# Binder changes at the strand edge and acidic helix of a thioesterase domain

The most distinctive residue of this site is a glutamate on a target helix, an acid with a methionine beside it and phenylalanines nearby. The target is a bacterial thioesterase domain-containing protein, and the sequence shown may be only one domain of it.

Target sequence: MRFIFVDAISCLRKNRYIRGSKSVSFEEGFISRPYAKNGFLPRTLLMESIAQMASWLVIYSTDFSFQPVIATVKQIELSADVRVGSVIDIECSVTNWSEDGAVMDCTGSVEGRTVIKVCHSAMFFMPLEQLQDIDEARADFAQLARKADIS

Starting binder, a 76-residue minibinder: RIIRLTAEKDGGAITLLIIANNLIFVLQRELSRNPDSEVVRKKLESLIELSEDVLEEVENGEFDEDEVIAALPPIV

Folding the sequences together gives this model.
Amino acid sequence: MRFIFVDAISCLRKNRYIRGSKSVSFEEGFISRPYAKNGFLPRTLLMESIAQMASWLVIYSTDFSFQPVIATVKQIELSADVRVGSVIDIECSVTNWSEDGAVMDCTGSVEGRTVIKVCHSAMFFMPLEQLQDIDEARADFAQLARKADIS
Amino acid sequence: RIIRLTAEKDGGAITLLIIANNLIFVLQRELSRNPDSEVVRKKLESLIELSEDVLEEVENGEFDEDEVIAALPPIV
Repeated sequence: MRFIFVDAISCLRKNRYIRGSKSVSFEEGFISRPYAKNGFLPRTLLMESIAQMASWLVIYSTDFSFQPVIATVKQIELSADVRVGSVIDIECSVTNWSEDGAVMDCTGSVEGRTVIKVCHSAMFFMPLEQLQDIDEARADFAQLARKADIS
Repeated sequence: RIIRLTAEKDGGAITLLIIANNLIFVLQRELSRNPDSEVVRKKLESLIELSEDVLEEVENGEFDEDEVIAALPPIV
């Protein structure tokens, strides 16, 4: 059983923007009962869902050649806890793009209220095959983005 | 209730959170390949707990970078 950091991609603009969602379930296999027992998503897993959405933008935009690794962030703002059962709406916007890296601003919202902002997330690109299986990444993306508006 | 970390004031905490998230990604994928690995699961849970502790300490003004670095689990 595995924790899924992103459940759906709804919009993707190559090198510029991604939007999608994460549905929070306490039935996901690796979320420990002690840190989920009060009904809230651990904040590091909220941050990981943001990072994974940004990763899909880079993976798709580079035709599954690269995956990003986040190196620095200028600001993180956590403004509300996320309850189990919530749907997090995640957006990542590119403020700088190059052949070997990118900078993004990302937000997560629940029912229209911002719960996290990650500002100036600077990342470098690594060959995708060094971090995961390319065919599995293609299959995962196809499932996540099956109804996505992509251009 | 709002926790705000900036690179100027909280650079050490932000760095630890980035490292923890990068490790969480790697360990989660390893756990997906080996779902019965208790060692990988416990390391993942420890990183999640450590990250929550870092955030609580920053919120409370109690963050000590040296103490948190000493508590990081060994990389597999």

That glutamate is target Glu48. Beside its helix runs an exposed strand, target Gln67 to Leu78. In the starting model, the binder's first strand paired with this strand through Ile3, Leu5 and Ala7, its first helix lay over Glu48, and its second helix reached target Tyr35, Pro42 and Arg43. Structures and outcomes alike were computed; nothing here has been checked at the bench, so every effect below is a model's prediction. Each design was compared with the working design, the best one so far.

1. The changes were isoleucine 3 to valine, leucine 5 to aspartate and serine 32 to aspartate. In the binder's strand, Ile3 and Leu5 made backbone hydrogen bonds with target Leu78 and Ile76; Ser32, on the first helix, lay against target Arg2. The predicted effect was strongly negative, and the working design stayed as it was. Val3 now paired with target Ile76 and Asp5 with Lys74, so the strand had slipped along its partner. Asp32 still touched Arg2. The charge at position 5 may have disfavored the original pairing, but the three changes were not separated.

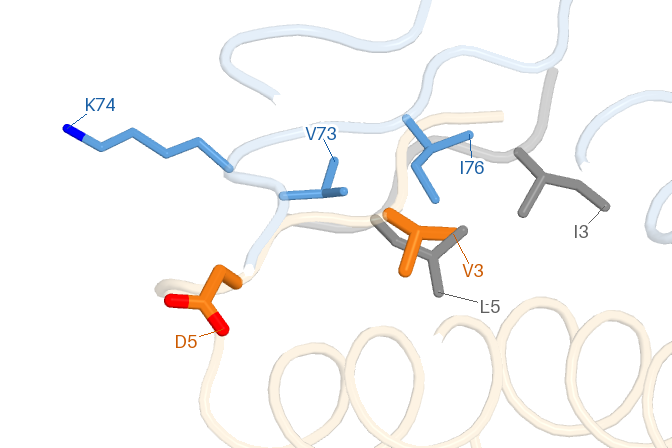
Isoleucine 3 to valine and leucine 5 to aspartate near target Val73, Lys74 and Ile76, with the old side chains gray, the new ones orange, the target's residues blue, and the old binder laid onto the new pose. These views use one predicted model apiece and draw its polar contacts as dashes; the text counts only contacts that most of the models share.

2. The single change was isoleucine 3 to leucine, at the strand position whose backbone paired with target Leu78. The predicted effect was positive, and leucine 3 was carried forward. The backbone pairing remained, and the new side chain also packed against target Leu78. This added nonpolar contact is a likely reason for the gain.

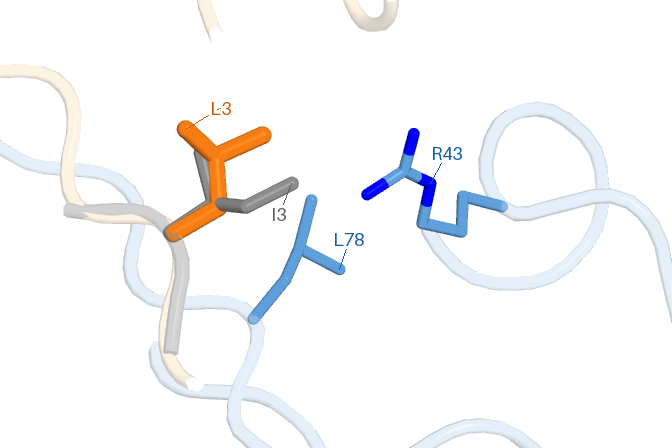
Isoleucine 3 to leucine, with target Arg43 and Leu78.

3. Three changes fell on the helices: asparagine 22 to aspartate, leucine 44 to lysine and glutamate 45 to aspartate. Asn22 had hydrogen-bonded to the backbone of target Ile70, Leu44 had packed on Phe3, and Glu45 had rested on Ile31. A strongly negative effect was predicted, so none was kept. The binder settled in a shifted position. Asp22 had no lasting contact, while Lys44 and Asp45 only grazed target Ser32 and Arg33. A charged lysine is probably a poor substitute for leucine beside Phe3, though its share of the loss is unknown.

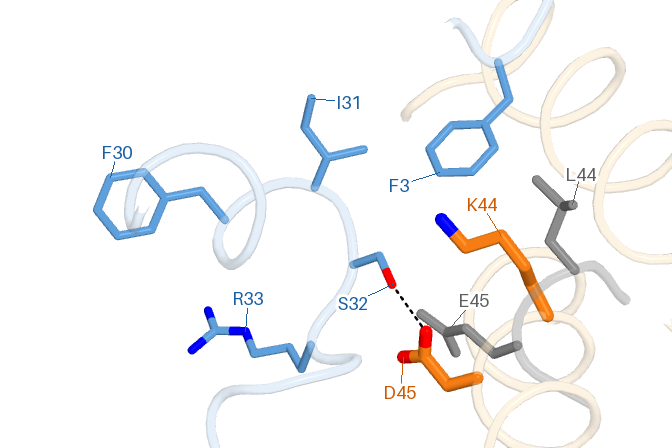
Glutamate 45 to aspartate and leucine 44 to lysine, with target Phe3, Phe30, Ile31, Ser32 and Arg33.

4. This design combined leucine 3 to aspartate, arginine 4 to glutamine and asparagine 22 to tryptophan. Leu3 paired with and packed on target Leu78, Arg4 lay on Gln75 and formed a salt bridge with Glu77, and Asn22 hydrogen-bonded to the backbone of Ile70. The predicted effect was strongly negative; the working design was unchanged. Asp3 kept only its backbone pairing, Gln4 kept Gln75 but not the salt bridge, and Trp22 packed on target Val69 and Leu131 instead of making the hydrogen bond. Losing nonpolar packing and a charge pair together probably hurt.

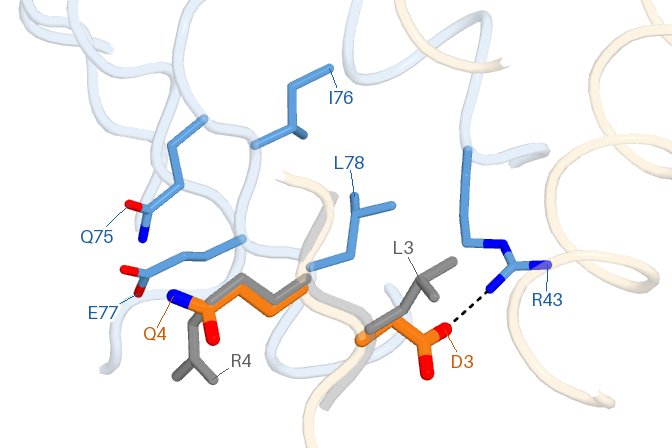
Leucine 3 to aspartate and arginine 4 to glutamine, with target Arg43, Gln75, Ile76, Glu77 and Leu78.

5. Next came arginine 33 to proline, glutamate 49 to serine and glutamate 59 to phenylalanine. Binder Arg33, on the first helix, formed a salt bridge with target Glu136. On the second helix, Glu59 did the same with target Arg43, and Glu49 made only a marginal contact with Ile31. For this set the predicted effect was negative, and it was dropped. None of the three new residues held a lasting contact with the target. The loss of two opposite-charge pairs is a plausible cause.

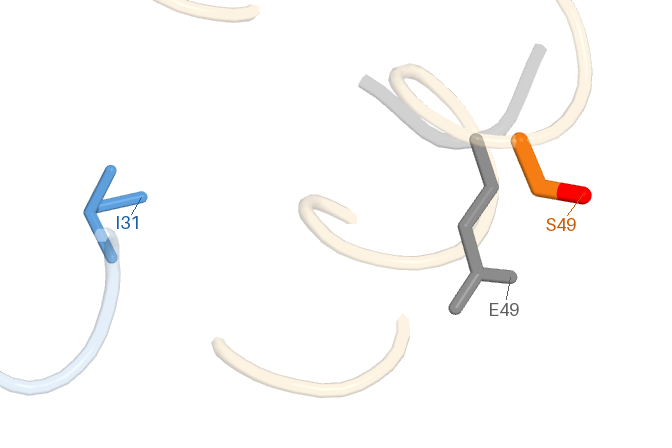
Glutamate 49 to serine, with target Ile31.

6. Isoleucine 2 to threonine was the only change. Ile2 sat in the loop before the strand and packed on target Glu77 and Ser79. The predicted effect was neutral, and isoleucine was retained. Thr2 still touched Ser79 but no longer Glu77. The smaller, more polar side chain seems to be tolerated here.

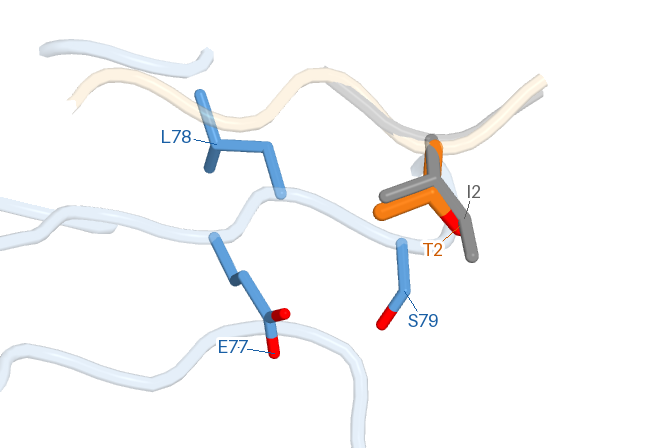
Isoleucine 2 to threonine, with target Glu77, Leu78 and Ser79.

7. The changes were phenylalanine 25 to glycine, arginine 33 to lysine and isoleucine 48 to valine. Phe25 packed on target Gln52 and Gln67, binder Arg33 paired with Glu136, and Ile48 packed on Thr44 and Leu45. Overall, the predicted effect was neutral, and the working design stood. Gly25 made only slight contact and Lys33 none that lasted, whereas Val48 packed on target Ile31, Pro42, Thr44 and Leu45. Val48's nonpolar contacts may have offset the losses, but the set cannot show this.

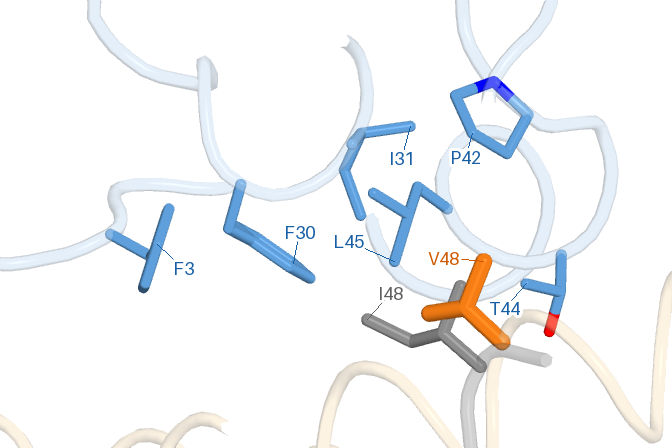
Isoleucine 48 to valine, with target Phe3, Phe30, Ile31, Pro42, Thr44 and Leu45.

8. Here arginine 29 became serine, arginine 33 became aspartate and glutamate 52 became leucine. The two arginines formed salt bridges with target Asp140 and Glu136. Glu52 packed on Pro42 and hydrogen-bonded to Thr44 and to the backbone of Arg43 and Thr44. The predicted effect was strongly negative, and all three changes were set aside. Ser29 hydrogen-bonded to the backbone of target Leu131, Asp33 held nothing, and Leu52 kept only Pro42. The combined loss of charge pairs and polar contacts likely mattered.

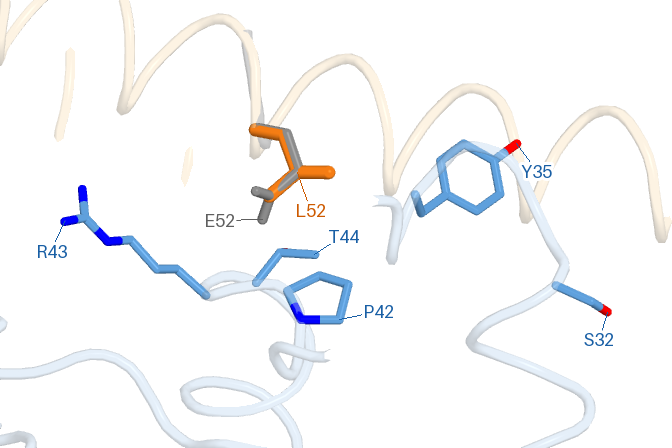
Glutamate 52 to leucine, with target Ser32, Tyr35, Pro42, Arg43 and Thr44.

9. This design carried arginine 4 to glutamate, asparagine 22 to tyrosine and leucine 44 to aspartate. Arg4 packed on target Gln75 and paired with Glu77, Asn22 hydrogen-bonded to the backbone of Ile70, and Leu44 packed on Phe3. A negative effect was predicted, and the working design remained in place. Glu4 gained a hydrogen bond to Gln75 but lost the salt bridge; Tyr22 only brushed Leu131, and Asp44 had no steady partner. Swapping a positive charge for a negative one near Glu77 was probably unfavorable.

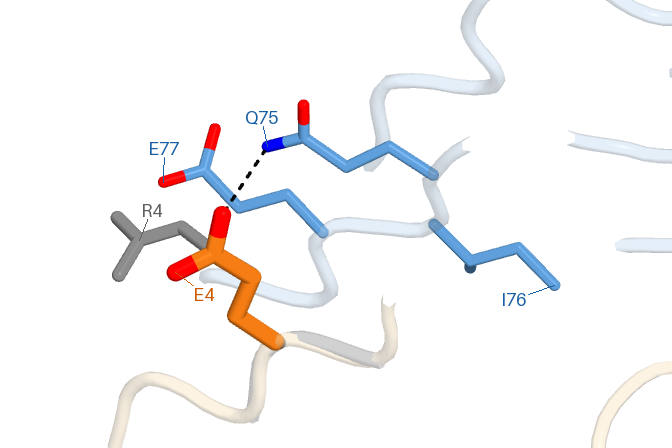
Arginine 4 to glutamate, with target Gln75, Ile76 and Glu77.

10. The changes were asparagine 21 to leucine, serine 32 to alanine and glutamate 45 to aspartate. Asn21 hydrogen-bonded to and packed on target Glu48, Ser32 had no steady contact, and Glu45 packed on Ile31. The predicted effect was positive, and all three were carried forward. Leu21 packed on target Met47 and Glu48. Asp45 formed a salt bridge with target Arg33 and a hydrogen bond to Tyr35, while Ala32 remained without a partner. Better nonpolar contact and a new charge pair may both have helped; their shares are unknown.

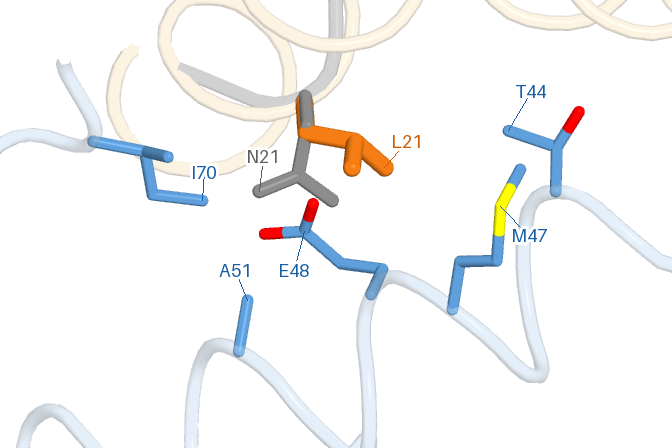
Asparagine 21 to leucine, with target Thr44, Met47, Glu48, Ala51 and Ile70.

11. Phenylalanine 25 to glycine, valine 26 to leucine and glutamine 28 to leucine were combined. Phe25 packed on target Gln52 and Gln67, and Val26 touched nothing steadily. Gln28 packed on Phe5 and hydrogen-bonded to Gln52 and the backbone of Phe3. The predicted effect was neutral, and the working design was kept. Gly25 barely reached Glu48, Leu26 packed on Leu131, and Leu28 packed on Phe3, Phe5 and Glu48. New nonpolar contacts may have balanced the lost ones.

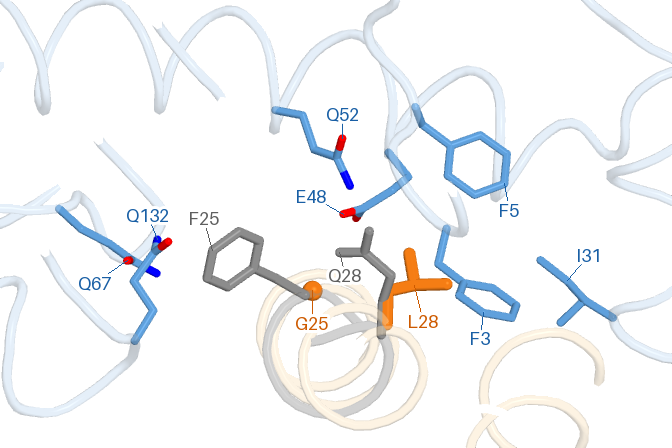
Glutamine 28 to leucine and phenylalanine 25 to glycine, with target Phe3, Phe5, Ile31, Glu48, Gln52, Gln67 and Gln132.

12. Isoleucine 2 to threonine was made again, now in the updated working design, where Ile2 still packed on target Glu77 and Ser79. Once more the predicted effect was neutral, and isoleucine stayed. Thr2 kept both contacts, which fits the small size of the effect.

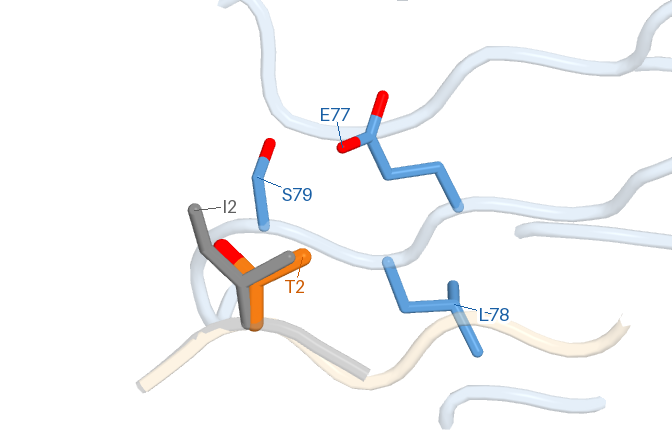
Isoleucine 2 to threonine in the updated background, with target Glu77, Leu78 and Ser79.

13. The set was asparagine 22 to aspartate, arginine 29 to glutamine and isoleucine 48 to glutamate. Asn22 hydrogen-bonded to the backbone of target Ile70. Arg29 contacted Gln132 and formed salt bridges with Glu136 and Asp140, and Ile48 packed on Phe3, Tyr35 and Leu45. The predicted effect was strongly negative; nothing was carried forward. Asp22 lost its partner, Gln29 moved to target Arg2 and Phe3, and binder Glu48 made only faint contacts. A charge in place of isoleucine probably suited this nonpolar patch poorly, alongside the lost salt bridges.

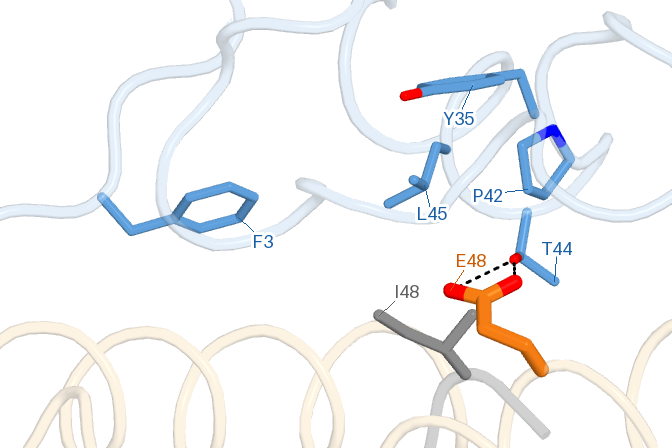
Isoleucine 48 to glutamate, with target Phe3, Tyr35, Pro42, Thr44 and Leu45.

14. Leucine 5 to valine, arginine 41 to lysine and isoleucine 48 to proline were tried together. Leu5 paired through its backbone with target Ile76, Arg41 packed on Met1 and Arg33 despite the like charge of the latter, and Ile48 packed on Phe3, Tyr35 and Leu45. The predicted effect was strongly negative, and the working design held. The model could not place this binder reliably, so no new contacts can be read. Proline often disrupts helices and may have done so here.

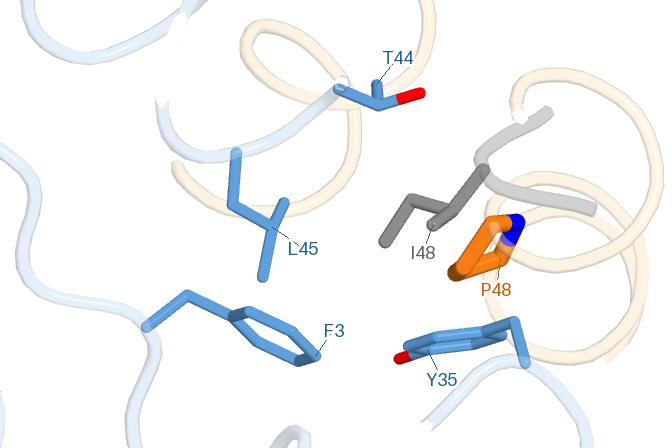
Isoleucine 48 to proline, with the variant laid onto the earlier design's pose and target Phe3, Tyr35, Thr44 and Leu45 drawn.

15. Alanine 7 to glutamate was a lone change in the loop after the strand, where Ala7 paired through its backbone with target Lys74 and packed on it. The predicted effect was neutral, and alanine remained. Glu7 kept both contacts without forming a salt bridge to the lysine, which may explain why so little changed.

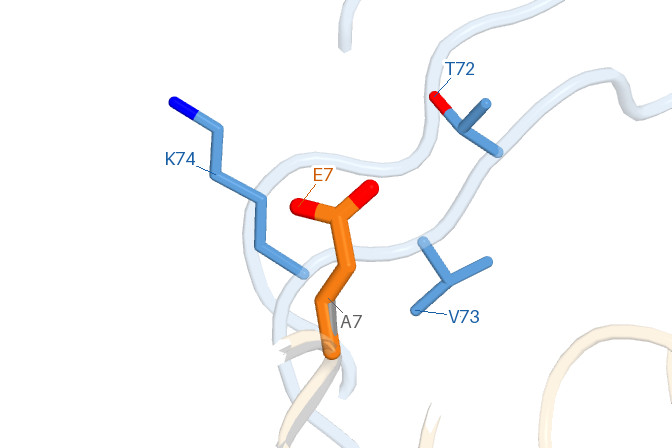
Alanine 7 to glutamate, with target Thr72, Val73 and Lys74.

16. The changes were leucine 21 to lysine, arginine 41 to tyrosine and serine 51 to isoleucine. Leu21 packed on target Met47 and Glu48, Arg41 on Met1 and Arg33, and Ser51 packed on and hydrogen-bonded to Thr44. The predicted effect was strongly negative, and the set was discarded. Lys21 did form a salt bridge with target Glu48, but lost Met47. Tyr41 moved to Phe30, and Ile51 kept Thr44 without the hydrogen bond. The new charge pair evidently did not make up for the other losses, though the contacts do not fully explain their size.

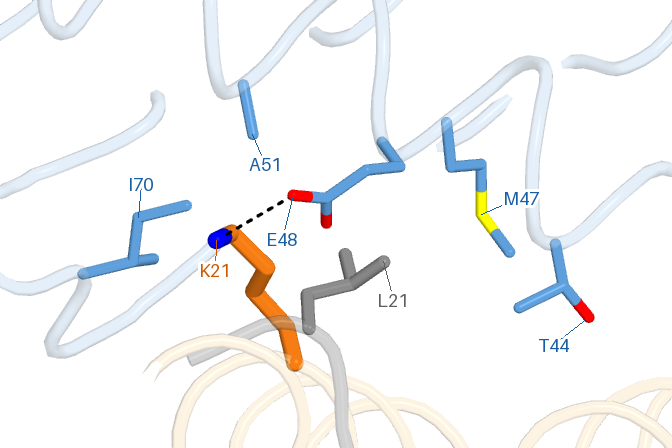
Leucine 21 to lysine, with target Thr44, Met47, Glu48, Ala51 and Ile70.

17. Leucine 3 to isoleucine, leucine 5 to valine and aspartate 45 to serine were combined. Leu3 paired with and packed on target Leu78, Leu5 paired with Ile76, and Asp45 bonded to Arg33 and Tyr35. The predicted effect was negative, so the working design was left alone. Both strand pairings survived, but Ile3 packed on target Arg43 rather than Leu78, and Ser45 barely met Ile31. Losing the charge pair at position 45 is one likely contributor.

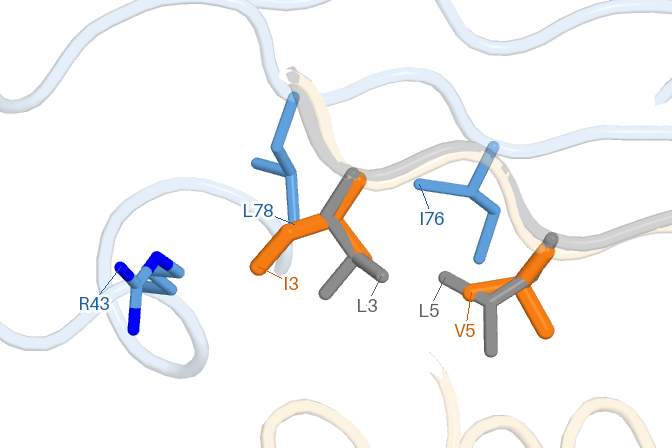
Leucine 3 to isoleucine and leucine 5 to valine, with target Arg43, Ile76 and Leu78.

The best design overall was therefore the one from paragraph 10, which also carried leucine 3 from paragraph 2. It differs from the start by leucine 3, leucine 21, alanine 32 and aspartate 45, and its predicted effect relative to the start was strongly positive.

Final binder: RILRLTAEKDGGAITLLIIALNLIFVLQRELARNPDSEVVRKKLDSLIELSEDVLEEVENGEFDEDEVIAALPPIV

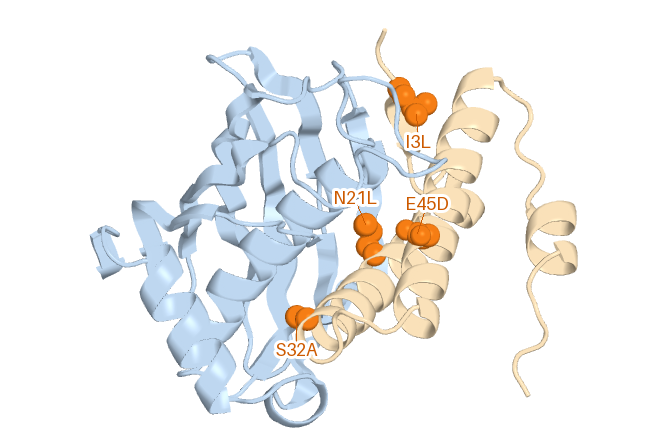
The whole final complex, with the target pale blue, the binder pale orange, and the side chains that differ from the start shown as orange spheres.

**What this target wants from a binder**

The predictions favor a binder strand that pairs with target Ile76 and Leu78 and carries leucine at position 3, the one gain traced to a single change. Aspartate at position 3 or 5 appeared only in strongly negative sets. Arginine 4 suits the stretch beside target Glu77; glutamine and glutamate there both came in losing sets.

On the first helix, leucine 21 beside target Met47 is favored over lysine, and asparagine 22 over aspartate, tryptophan or tyrosine, though always in combinations. Arginine 29 matches target Glu136 and Asp140. Arginine 33 is less clear: lysine sat in a neutral set, proline and aspartate in negative ones.

On the second helix, positions 44 and 48 call for nonpolar side chains near target Phe3; valine 48 was in a neutral set, while charge at either position, or proline at 48, came with losses. Aspartate 45 can pair with target Arg33, but it helped only in one of its two settings. Serine 51 and glutamate 52 offer polar contacts to target Thr44 that are worth keeping.

Positions 2 and 7 look permissive, since threonine and glutamate there, each tested alone, changed little. Positions 25 and 28 may also allow variation, but only mixed sets support that. The main things to avoid are charges on the nonpolar patches and the loss of salt bridges to the target's charged residues.